An antibody Fv against a Verrucomicrobiota CBS domain-containing protein

An arginine, the second of an adjacent pair in a loop, was the most distinctive residue of the site, since both antibody chains met it in the starting design. The target was a CBS domain-containing protein from a Verrucomicrobiota bacterium. Structures and outcomes alike were computed, and none came from an assay.

Target sequence: MIHNVVDFRSVKVRDVMLPSAKVVALPPDASTREAVELSASSGLDRLPVITSGGQPAGLINVLDILLEQNGNKPLANYIRRIVTTNEEESAYRVVQQLRAARLGLAAVLDRRKNFCGIVTLEDLVRYLVSSSEARA

Starting Fv: VH: QVQLQESGPGLVKPSETLSLTCAVSGYSISDVYEWGWIRQPPGKGLEWIGSIVGLEIPFYNPSLKSRVTISVDTSKNQFSLKLSSVTAADTAVYYCAGSEWDEDLFANWGQGTLVTVSS VL: QSVLTQPPSVSAAPGQKVTISCSGSSSNIGRYGVSWYQQLPGTAPKKLIYDNSNRPSGIPDRFSGSKSGTSATLGITGLQTGDEADYYCGTYDDYDIPVFGGGTKLEIK

Co-folded model of the target and the binder:
Amino acid sequence: MIHNVVDFRSVKVRDVMLPSAKVVALPPDASTREAVELSASSGLDRLPVITSGGQPAGLINVLDILLEQNGNKPLANYIRRIVTTNEEESAYRVVQQLRAARLGLAAVLDRRKNFCGIVTLEDLVRYLVSSSEARA
Amino acid sequence: QVQLQESGPGLVKPSETLSLTCAVSGYSISDVYEWGWIRQPPGKGLEWIGSIVGLEIPFYNPSLKSRVTISVDTSKNQFSLKLSSVTAADTAVYYCAGSEWDEDLFANWGQGTLVTVSS
Amino acid sequence: QSVLTQPPSVSAAPGQKVTISCSGSSSNIGRYGVSWYQQLPGTAPKKLIYDNSNRPSGIPDRFSGSKSGTSATLGITGLQTGDEADYYCGTYDDYDIPVFGGGTKLEIK
């Protein structure tokens, strides 16, 4: 009998997300140099910007900094709005959202609207593919 | 119940700075993701001026050429707008507004205040 | 002019249905959720719809929203004389800018 059906519609964001304690992030007053260095050391090309109050209020795509040739502009010129979701949201729905948006990363909030993690399109897809293939 | 109330001078002379304050009651200013200013010239549509996100990260309309400053005073539960070097083109009703995390765009609006730029 | 295009006006009789269109592009409506606002004469905008089709608490279900591709539509059924107002669509764009339609005046005959 065969019930190896992956129901990714039942997978929640909290099951896939990187918890906030492990998130690599920038403060708003960081420099472009710090952003590039953190990207290089972490291997991440998209970095959330977390305020002093702990809110995920921005996003850096480090490529935007690198394409400008010189780092004379403040980090604030590169901060984009960050997409948010909640930890109880369906992973399937977030895949649809992130495919529509060009940024490919969302901040995850708990029921009290506190920052609790991040999720990327790559992580969601990897989780769903890994669950359907390998665990058999 | 959330309420927003704009205040400031209704008449501003050309070349001076327009200065408005939005008083928030019903909840803490720290509990809302985005606070913004939107204006509407008489008989015209809505124009976003700028916002502050997470109380710390400003986003401004590029067309206003960095004449805009938005600031927050958490101790007074208020945020403010300064628009420098005004001209008659800046005559409008000015609204403050807030956006919570679970909504896409501004949900709560103040009643608006008319600011006239005239000599 | 306005980044999002709306018809300047629409009209209908009480009790009828009307739709108001909002046309944008792949860099705004095509990627981001659409909100709709009602502005009665002399008042602030009031949100009717968010994230394309959701109603805030207190908004009756005779107001509806939808999105297809780069266009959004506000539907109003059971029109009442109190619905006479300006209606605006709004969303974010790829440059983090809130953008609004030019507004549609609804006239009730």

Numbering is sequential along each chain; H: and L: mark heavy and light residues, and target residues have no prefix. The arginine, Arg81, initially formed a salt bridge with H:Glu34, while Arg80 paired with L:Asp96. CDR-H2 lay against Pro28, Ala57 and Ile79, and CDR-H3 reached Thr84, Leu109 and Lys113.

The first candidate carried valine in place of H:Ile57, tyrosine in place of H:Trp101 and valine in place of L:Pro98. It stabilized the predicted complex and became the parent, the design on which further changes were made. H:Val57 kept Pro28, Ala57 and Ile79 but released Val49 and Thr51, and the tyrosine retained only Lys113 of the tryptophan's partners. Position L:98 remained marginal. H:Asp102 gained a hydrogen bond to the Thr84 backbone, so the smaller side chains may have let the loops settle better.

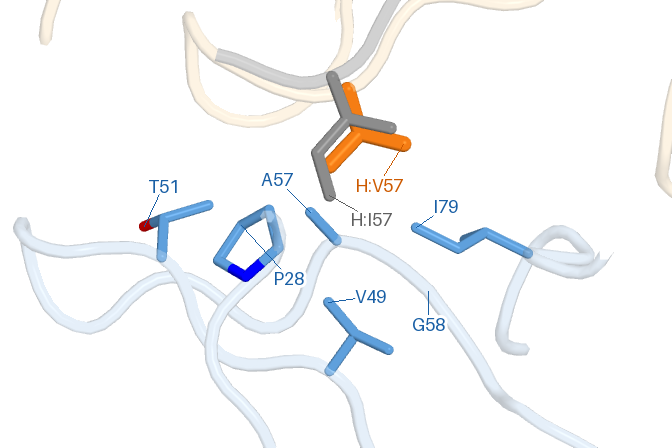
Valine in place of H:Ile57 near Pro28, Ala57 and Ile79, with the old side chain gray, the new one orange and target residues blue. Each close-up shows one of several predicted models, with close polar atoms joined by dashes; the text follows the consensus of the predictions, so the two can differ.

Tryptophan in place of H:Phe59, arginine in place of L:Tyr92 and serine in place of L:Asp94 were predicted to weaken binding greatly, and the parent was kept. Both original rings had rested against Arg81, and the backbone of L:Asp94 had bonded to Arg80. The candidate could not be placed reliably, so crowding by the tryptophan and repulsion between arginines remained conjectures.

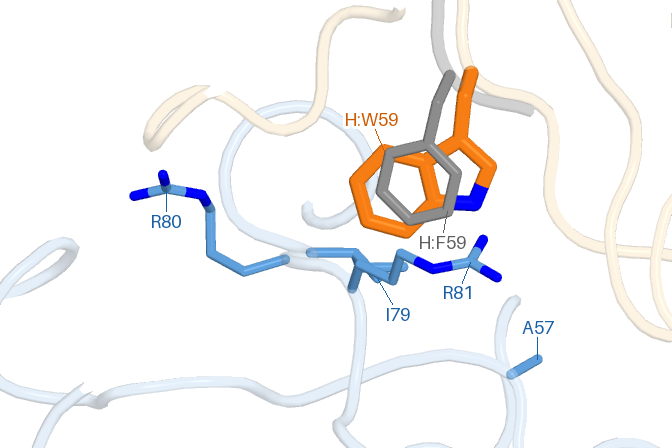
Tryptophan in place of H:Phe59, beside Ile79, Arg80 and Arg81.

Introduced together, tyrosine in place of H:Glu34, leucine in place of H:Glu103 and glutamine in place of L:Asp96 roughly conserved the modelled affinity and were not carried forward. The salt bridges to Arg80 and Arg81 disappeared, while position H:103 stayed peripheral. The glutamine, however, lay against both arginines and hydrogen-bonded to the backbones of Ala57 and Arg80, which may have compensated.

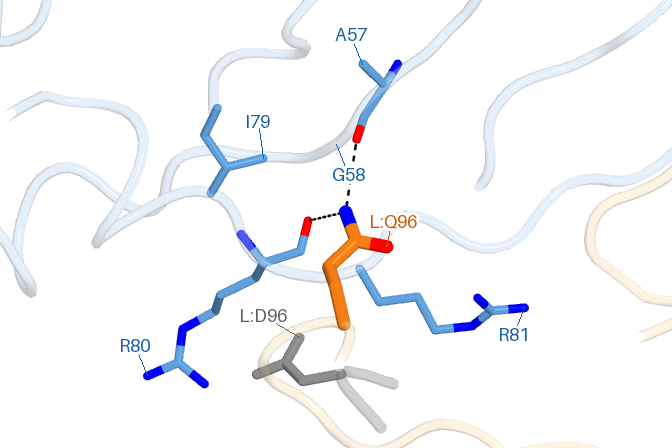
Glutamine in place of L:Asp96, with Ala57, Arg80 and Arg81.

With phenylalanine in place of both H:Tyr33 and L:Tyr92, and proline in place of L:Ile97, predicted affinity held steady and the parent stood. Removing the H:Tyr33 hydroxyl cost a hydrogen bond to the Pro56 backbone, whereas L:Phe92 still met Arg81 without its hydroxyl. The proline's backbone gained a bond to Arg81, and gains and losses apparently cancelled.

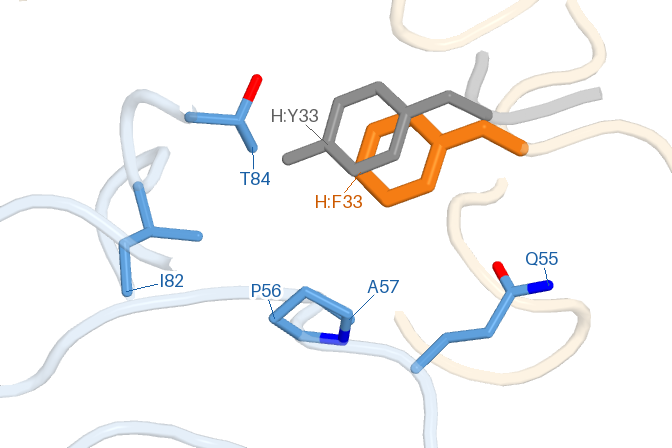
Phenylalanine in place of H:Tyr33, near Gln55, Pro56 and Thr84.

Leucine in place of H:Gly54, isoleucine in place of L:Asp51 and glutamate in place of L:Asp96 strongly destabilized the computed complex and were discarded. The leucine found new packing on Thr51, Gln55 and Ala57, but the salt bridge from L:Asp51 to Arg93 was lost. The glutamate kept none of the aspartate's hold on Arg80 and Arg81, suggesting that charge alone was insufficient at L:96.

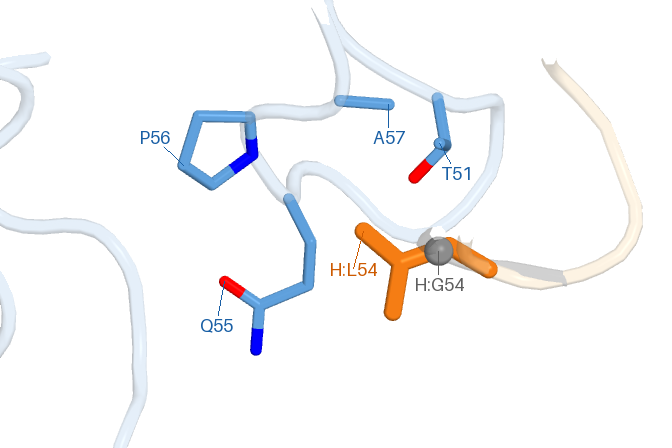
Leucine in place of H:Gly54, beside Thr51, Gln55 and Ala57.

Phenylalanine in place of H:Gly54, leucine in place of L:Tyr92, asparagine in place of L:Tyr95 and alanine in place of L:Ile97 strengthened predicted binding, and this candidate became the parent. Where glycine had only grazed the target, the ring covered Gln55, Pro56 and Ala57. L:Leu92 preserved the packing against Arg81, and the other two positions made little or no contact. The added surface at H:54 was a plausible cause, although it was not tested alone.

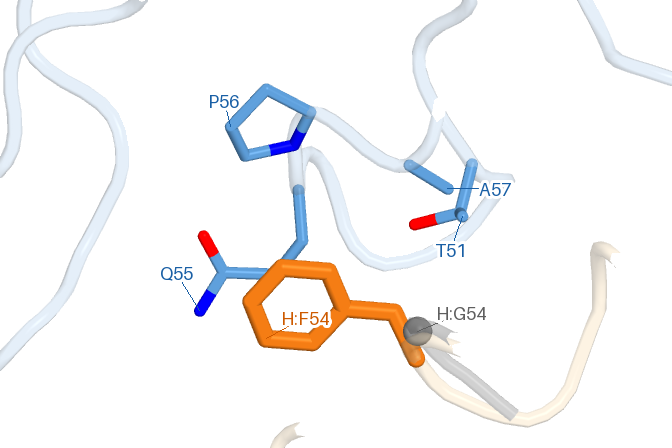
Phenylalanine in place of H:Gly54, beside Gln55, Pro56 and Ala57.

Proline in place of H:Ser51, glycine in place of H:Tyr101 and lysine in place of L:Arg31 severely compromised the expected affinity and were not kept. In the parent, the serine had skirted Arg81, the tyrosine had met Lys113 and the arginine had leaned on Ala101. No dependable arrangement emerged for the candidate. Proline may have distorted CDR-H2, or glycine may have left CDR-H3 too flexible and bare.

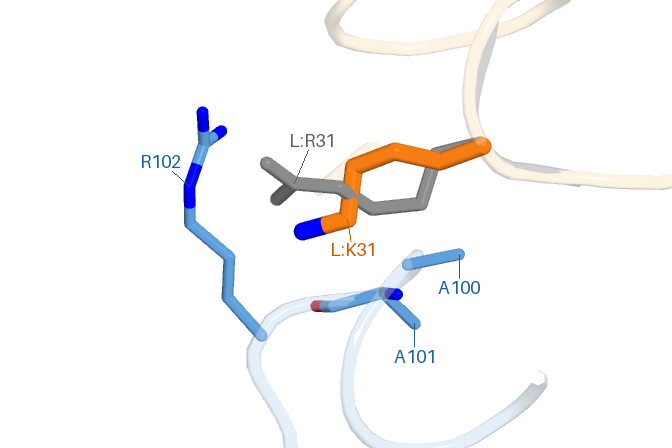
Lysine in place of L:Arg31, laid onto the parent's pose near Ala100, Ala101 and Arg102.

With glycine in place of H:Val32, glutamine in place of H:Phe54 and asparagine in place of L:Asp94, computed affinity stayed about level, and the parent remained. Position H:32 had no lasting contact in either form. The glutamine still lay on Gln55 and Ala57 and added a hydrogen bond to the Pro56 backbone, so a ring seemed dispensable. L:Asn94 kept the bond to Arg80, which used the binder's backbone and needed no charge.

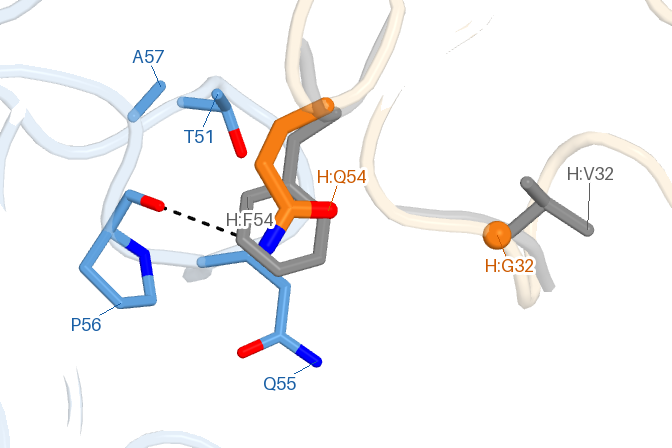
Glutamine in place of H:Phe54 and glycine in place of H:Val32, with Gln55, Pro56 and Ala57.

Glycine in place of H:Glu34, glutamine in place of both H:Asp102 and L:Leu92, and serine in place of L:Asp96 greatly destabilized the modelled complex and were set aside. The salt bridges to both arginines vanished, as did the backbone bond from L:Asp94 to Arg80. Both glutamines made hydrogen bonds, evidently to little avail. Because losing these salt bridges had been tolerated earlier, the small size of glycine and serine, or the polarity at L:92, may have mattered more.

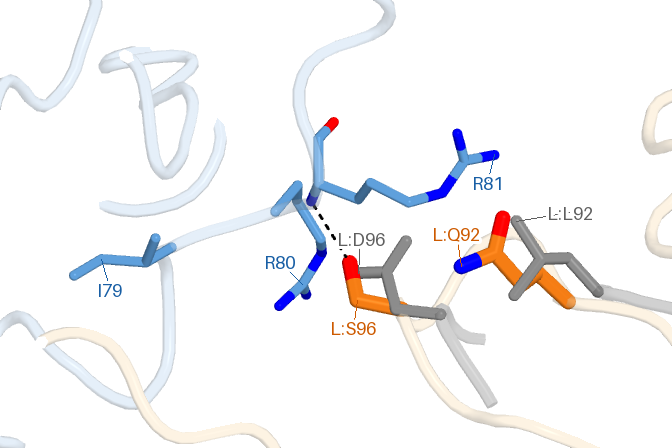
Serine in place of L:Asp96 and glutamine in place of L:Leu92, beside Arg80 and Arg81.

Glycine in place of H:Val32, with asparagine in place of both H:Asp104 and L:Tyr32, was predicted to strengthen binding and gave a new parent. None of these positions held a steady contact before or after. Nearby, H:Tyr101 settled onto Thr84, Thr85 and Leu109, while H:Asp102 gave up its hydrogen bonds to Thr84. Direct contacts did not explain the gain, which may have arisen from a repositioning of CDR-H3.

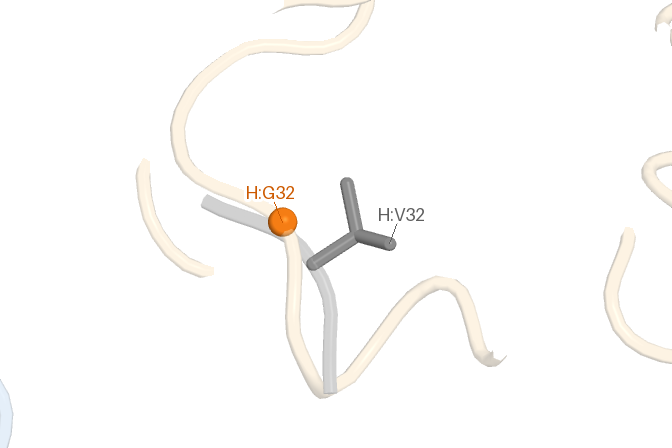
Glycine in place of H:Val32, with no target residue near enough to be drawn.

Arginine in place of both L:Leu92 and L:Asp96, with serine in place of L:Asp94, left the predicted affinity badly compromised, and the parent was retained. All the replaced residues had engaged Arg80 or Arg81, and the candidate found no trustworthy position on the target. Repulsion was a likely reason, since CDR-L3 had lost its aspartates at these sites and brought positive charge toward the arginine pair.

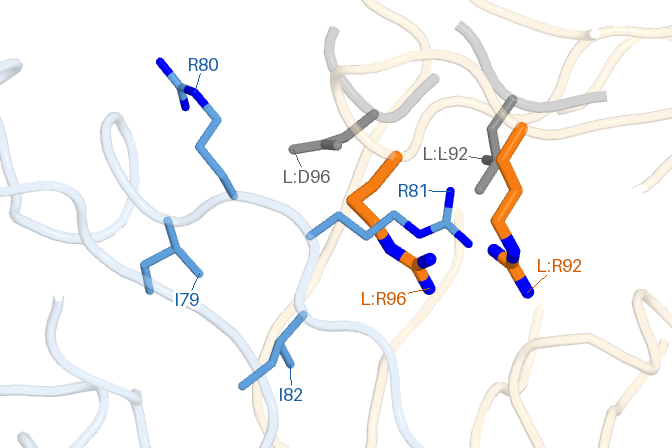
Arginine in place of L:Asp96 and L:Leu92, near Arg80 and Arg81.

With aspartate in place of H:Tyr33, proline in place of L:Asp51, methionine in place of L:Asp94 and serine in place of L:Asp96, modelled affinity fell and the candidate was dropped. The first two positions had little contact to lose. Serine preserved the hydrogen bonds with Arg81, but neither it nor the methionine held Arg80, and H:Glu100 lost a salt bridge to Lys113. Releasing these basic residues probably contributed.

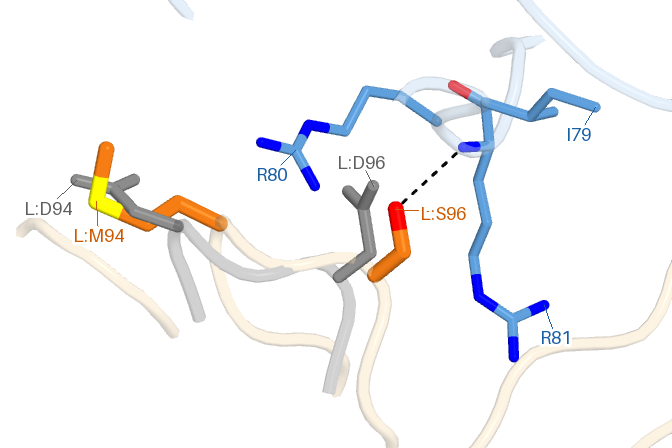
Serine in place of L:Asp96 and methionine in place of L:Asp94, with Arg80 and Arg81.

Threonine in place of H:Val53, glutamine in place of H:Phe54, isoleucine in place of H:Val57 and aspartate in place of L:Leu92 sharply destabilized the predicted complex and were not adopted. The Fv shifted, the changed heavy-chain residues all left Ala57, and H:Glu56 lost its hydrogen bonds to Ser52, although H:Leu55 moved onto the vacated patch. The aspartate scarcely reached Arg81 despite its complementary charge, which suggested that L:92 served better as a nonpolar support.

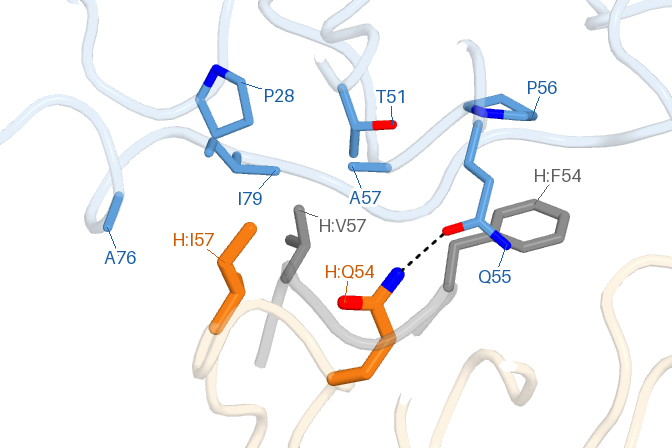
Isoleucine in place of H:Val57 and glutamine in place of H:Phe54, near Pro28, Gln55, Ala57 and Ile79.

Glutamate in place of H:Asp31, tyrosine in place of H:Phe54 and isoleucine in place of H:Tyr101 left computed binding essentially unchanged, so the parent stayed. Position H:31 lost only a glancing contact with Lys113, and H:Tyr54 covered the same residues as phenylalanine. The isoleucine lay against Thr84, Leu109 and Lys113, while H:Asp102 gained a salt bridge to that lysine. Aliphatic bulk thus appeared able to replace the ring at H:101.

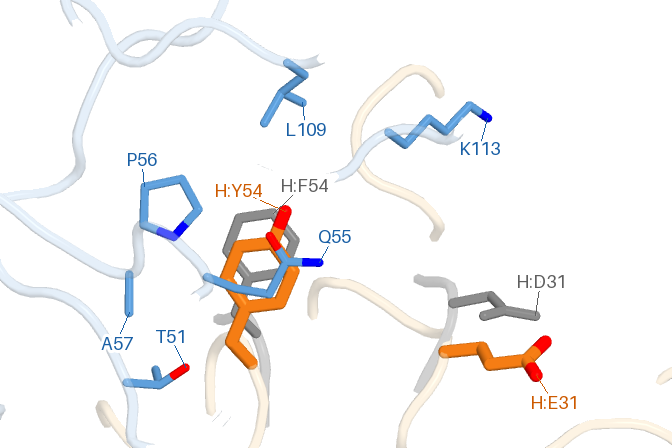
Tyrosine in place of H:Phe54 and glutamate in place of H:Asp31, with Gln55, Pro56, Ala57 and Lys113.

Alanine in place of H:Val53, leucine in place of H:Val57 and proline in place of L:Asp96 gave a much poorer expected affinity and were discarded. Both valines had rested on Ala57, and the aspartate had bridged the arginine pair. The new complex was too uncertain to interpret, though proline lacks both a carboxylate and a backbone amide hydrogen and probably could not reproduce the aspartate's bonds.

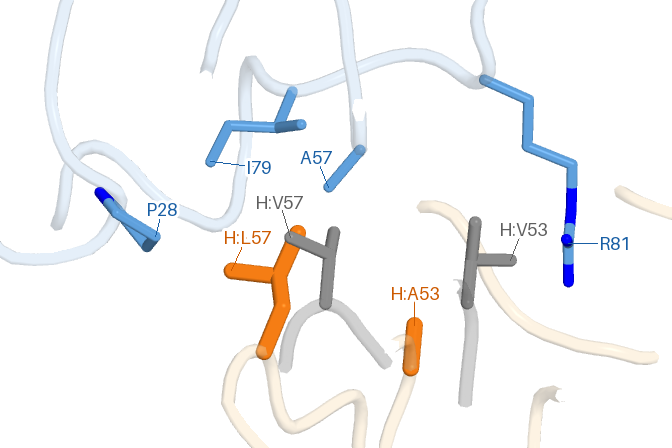
Leucine in place of H:Val57 and alanine in place of H:Val53, near Pro28, Ala57 and Ile79.

With isoleucine in place of H:Val57, tryptophan in place of H:Glu100, glutamine in place of L:Gly30 and glutamate in place of L:Arg31, predicted affinity fell steeply and the parent was kept. The isoleucine retained valine's partners, but the tryptophan forfeited the salt bridge to Lys113, and the glutamine made no lasting contact. L:Glu31 met Ala100 instead of bonding to the Ala101 backbone and lying against Arg102. Any relief of repulsion near Arg102 was apparently outweighed.

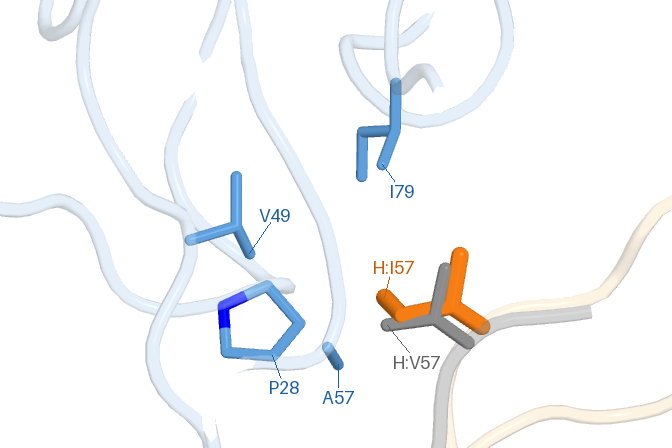
Isoleucine in place of H:Val57, beside Pro28, Val49, Ala57 and Ile79.

The best design was therefore the tenth candidate, which had a confidently modelled interface and was predicted to bind far better than the starting Fv. It had accumulated H:Gly32, H:Phe54, H:Val57, H:Tyr101, H:Asn104, L:Asn32, L:Leu92, L:Asn95, L:Ala97 and L:Val98.

Its sequence: VH: QVQLQESGPGLVKPSETLSLTCAVSGYSISDGYEWGWIRQPPGKGLEWIGSIVFLEVPFYNPSLKSRVTISVDTSKNQFSLKLSSVTAADTAVYYCAGSEYDENLFANWGQGTLVTVSS VL: QSVLTQPPSVSAAPGQKVTISCSGSSSNIGRNGVSWYQQLPGTAPKKLIYDNSNRPSGIPDRFSGSKSGTSATLGITGLQTGDEADYYCGTLDDNDAVVFGGGTKLEIK

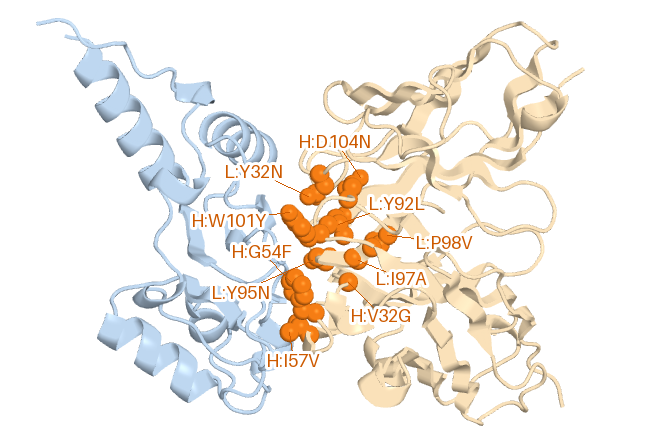
The whole final complex, with the target pale blue, the binder pale orange and side chains that differ from the start as orange spheres.

Because changes always came in groups, the preferences of single positions remained inferences. Around Arg80 and Arg81, the predictions favored aspartate at L:96, glutamate at H:34, phenylalanine at H:59, a leucine or aromatic ring at L:92, and aspartate or asparagine to preserve the backbone bond from L:94. Glutamine was the only replacement tolerated at L:96, in a candidate that also had tyrosine at H:34. On the patch around Ala57, they favored compact valines at H:53 and H:57, an aromatic residue or glutamine at H:54, and H:Glu56 bonded to Ser52. Elsewhere they favored hydrophobic bulk at H:101 against Thr84 and Leu109, glutamate at H:100 opposite Lys113, and arginine at L:31 despite the nearby Arg102. They disfavored candidates that put positive charge in CDR-L3, a charged or amide side chain at L:92, glutamate, serine or proline at L:96, alanine or threonine at H:53, or glycine at H:101.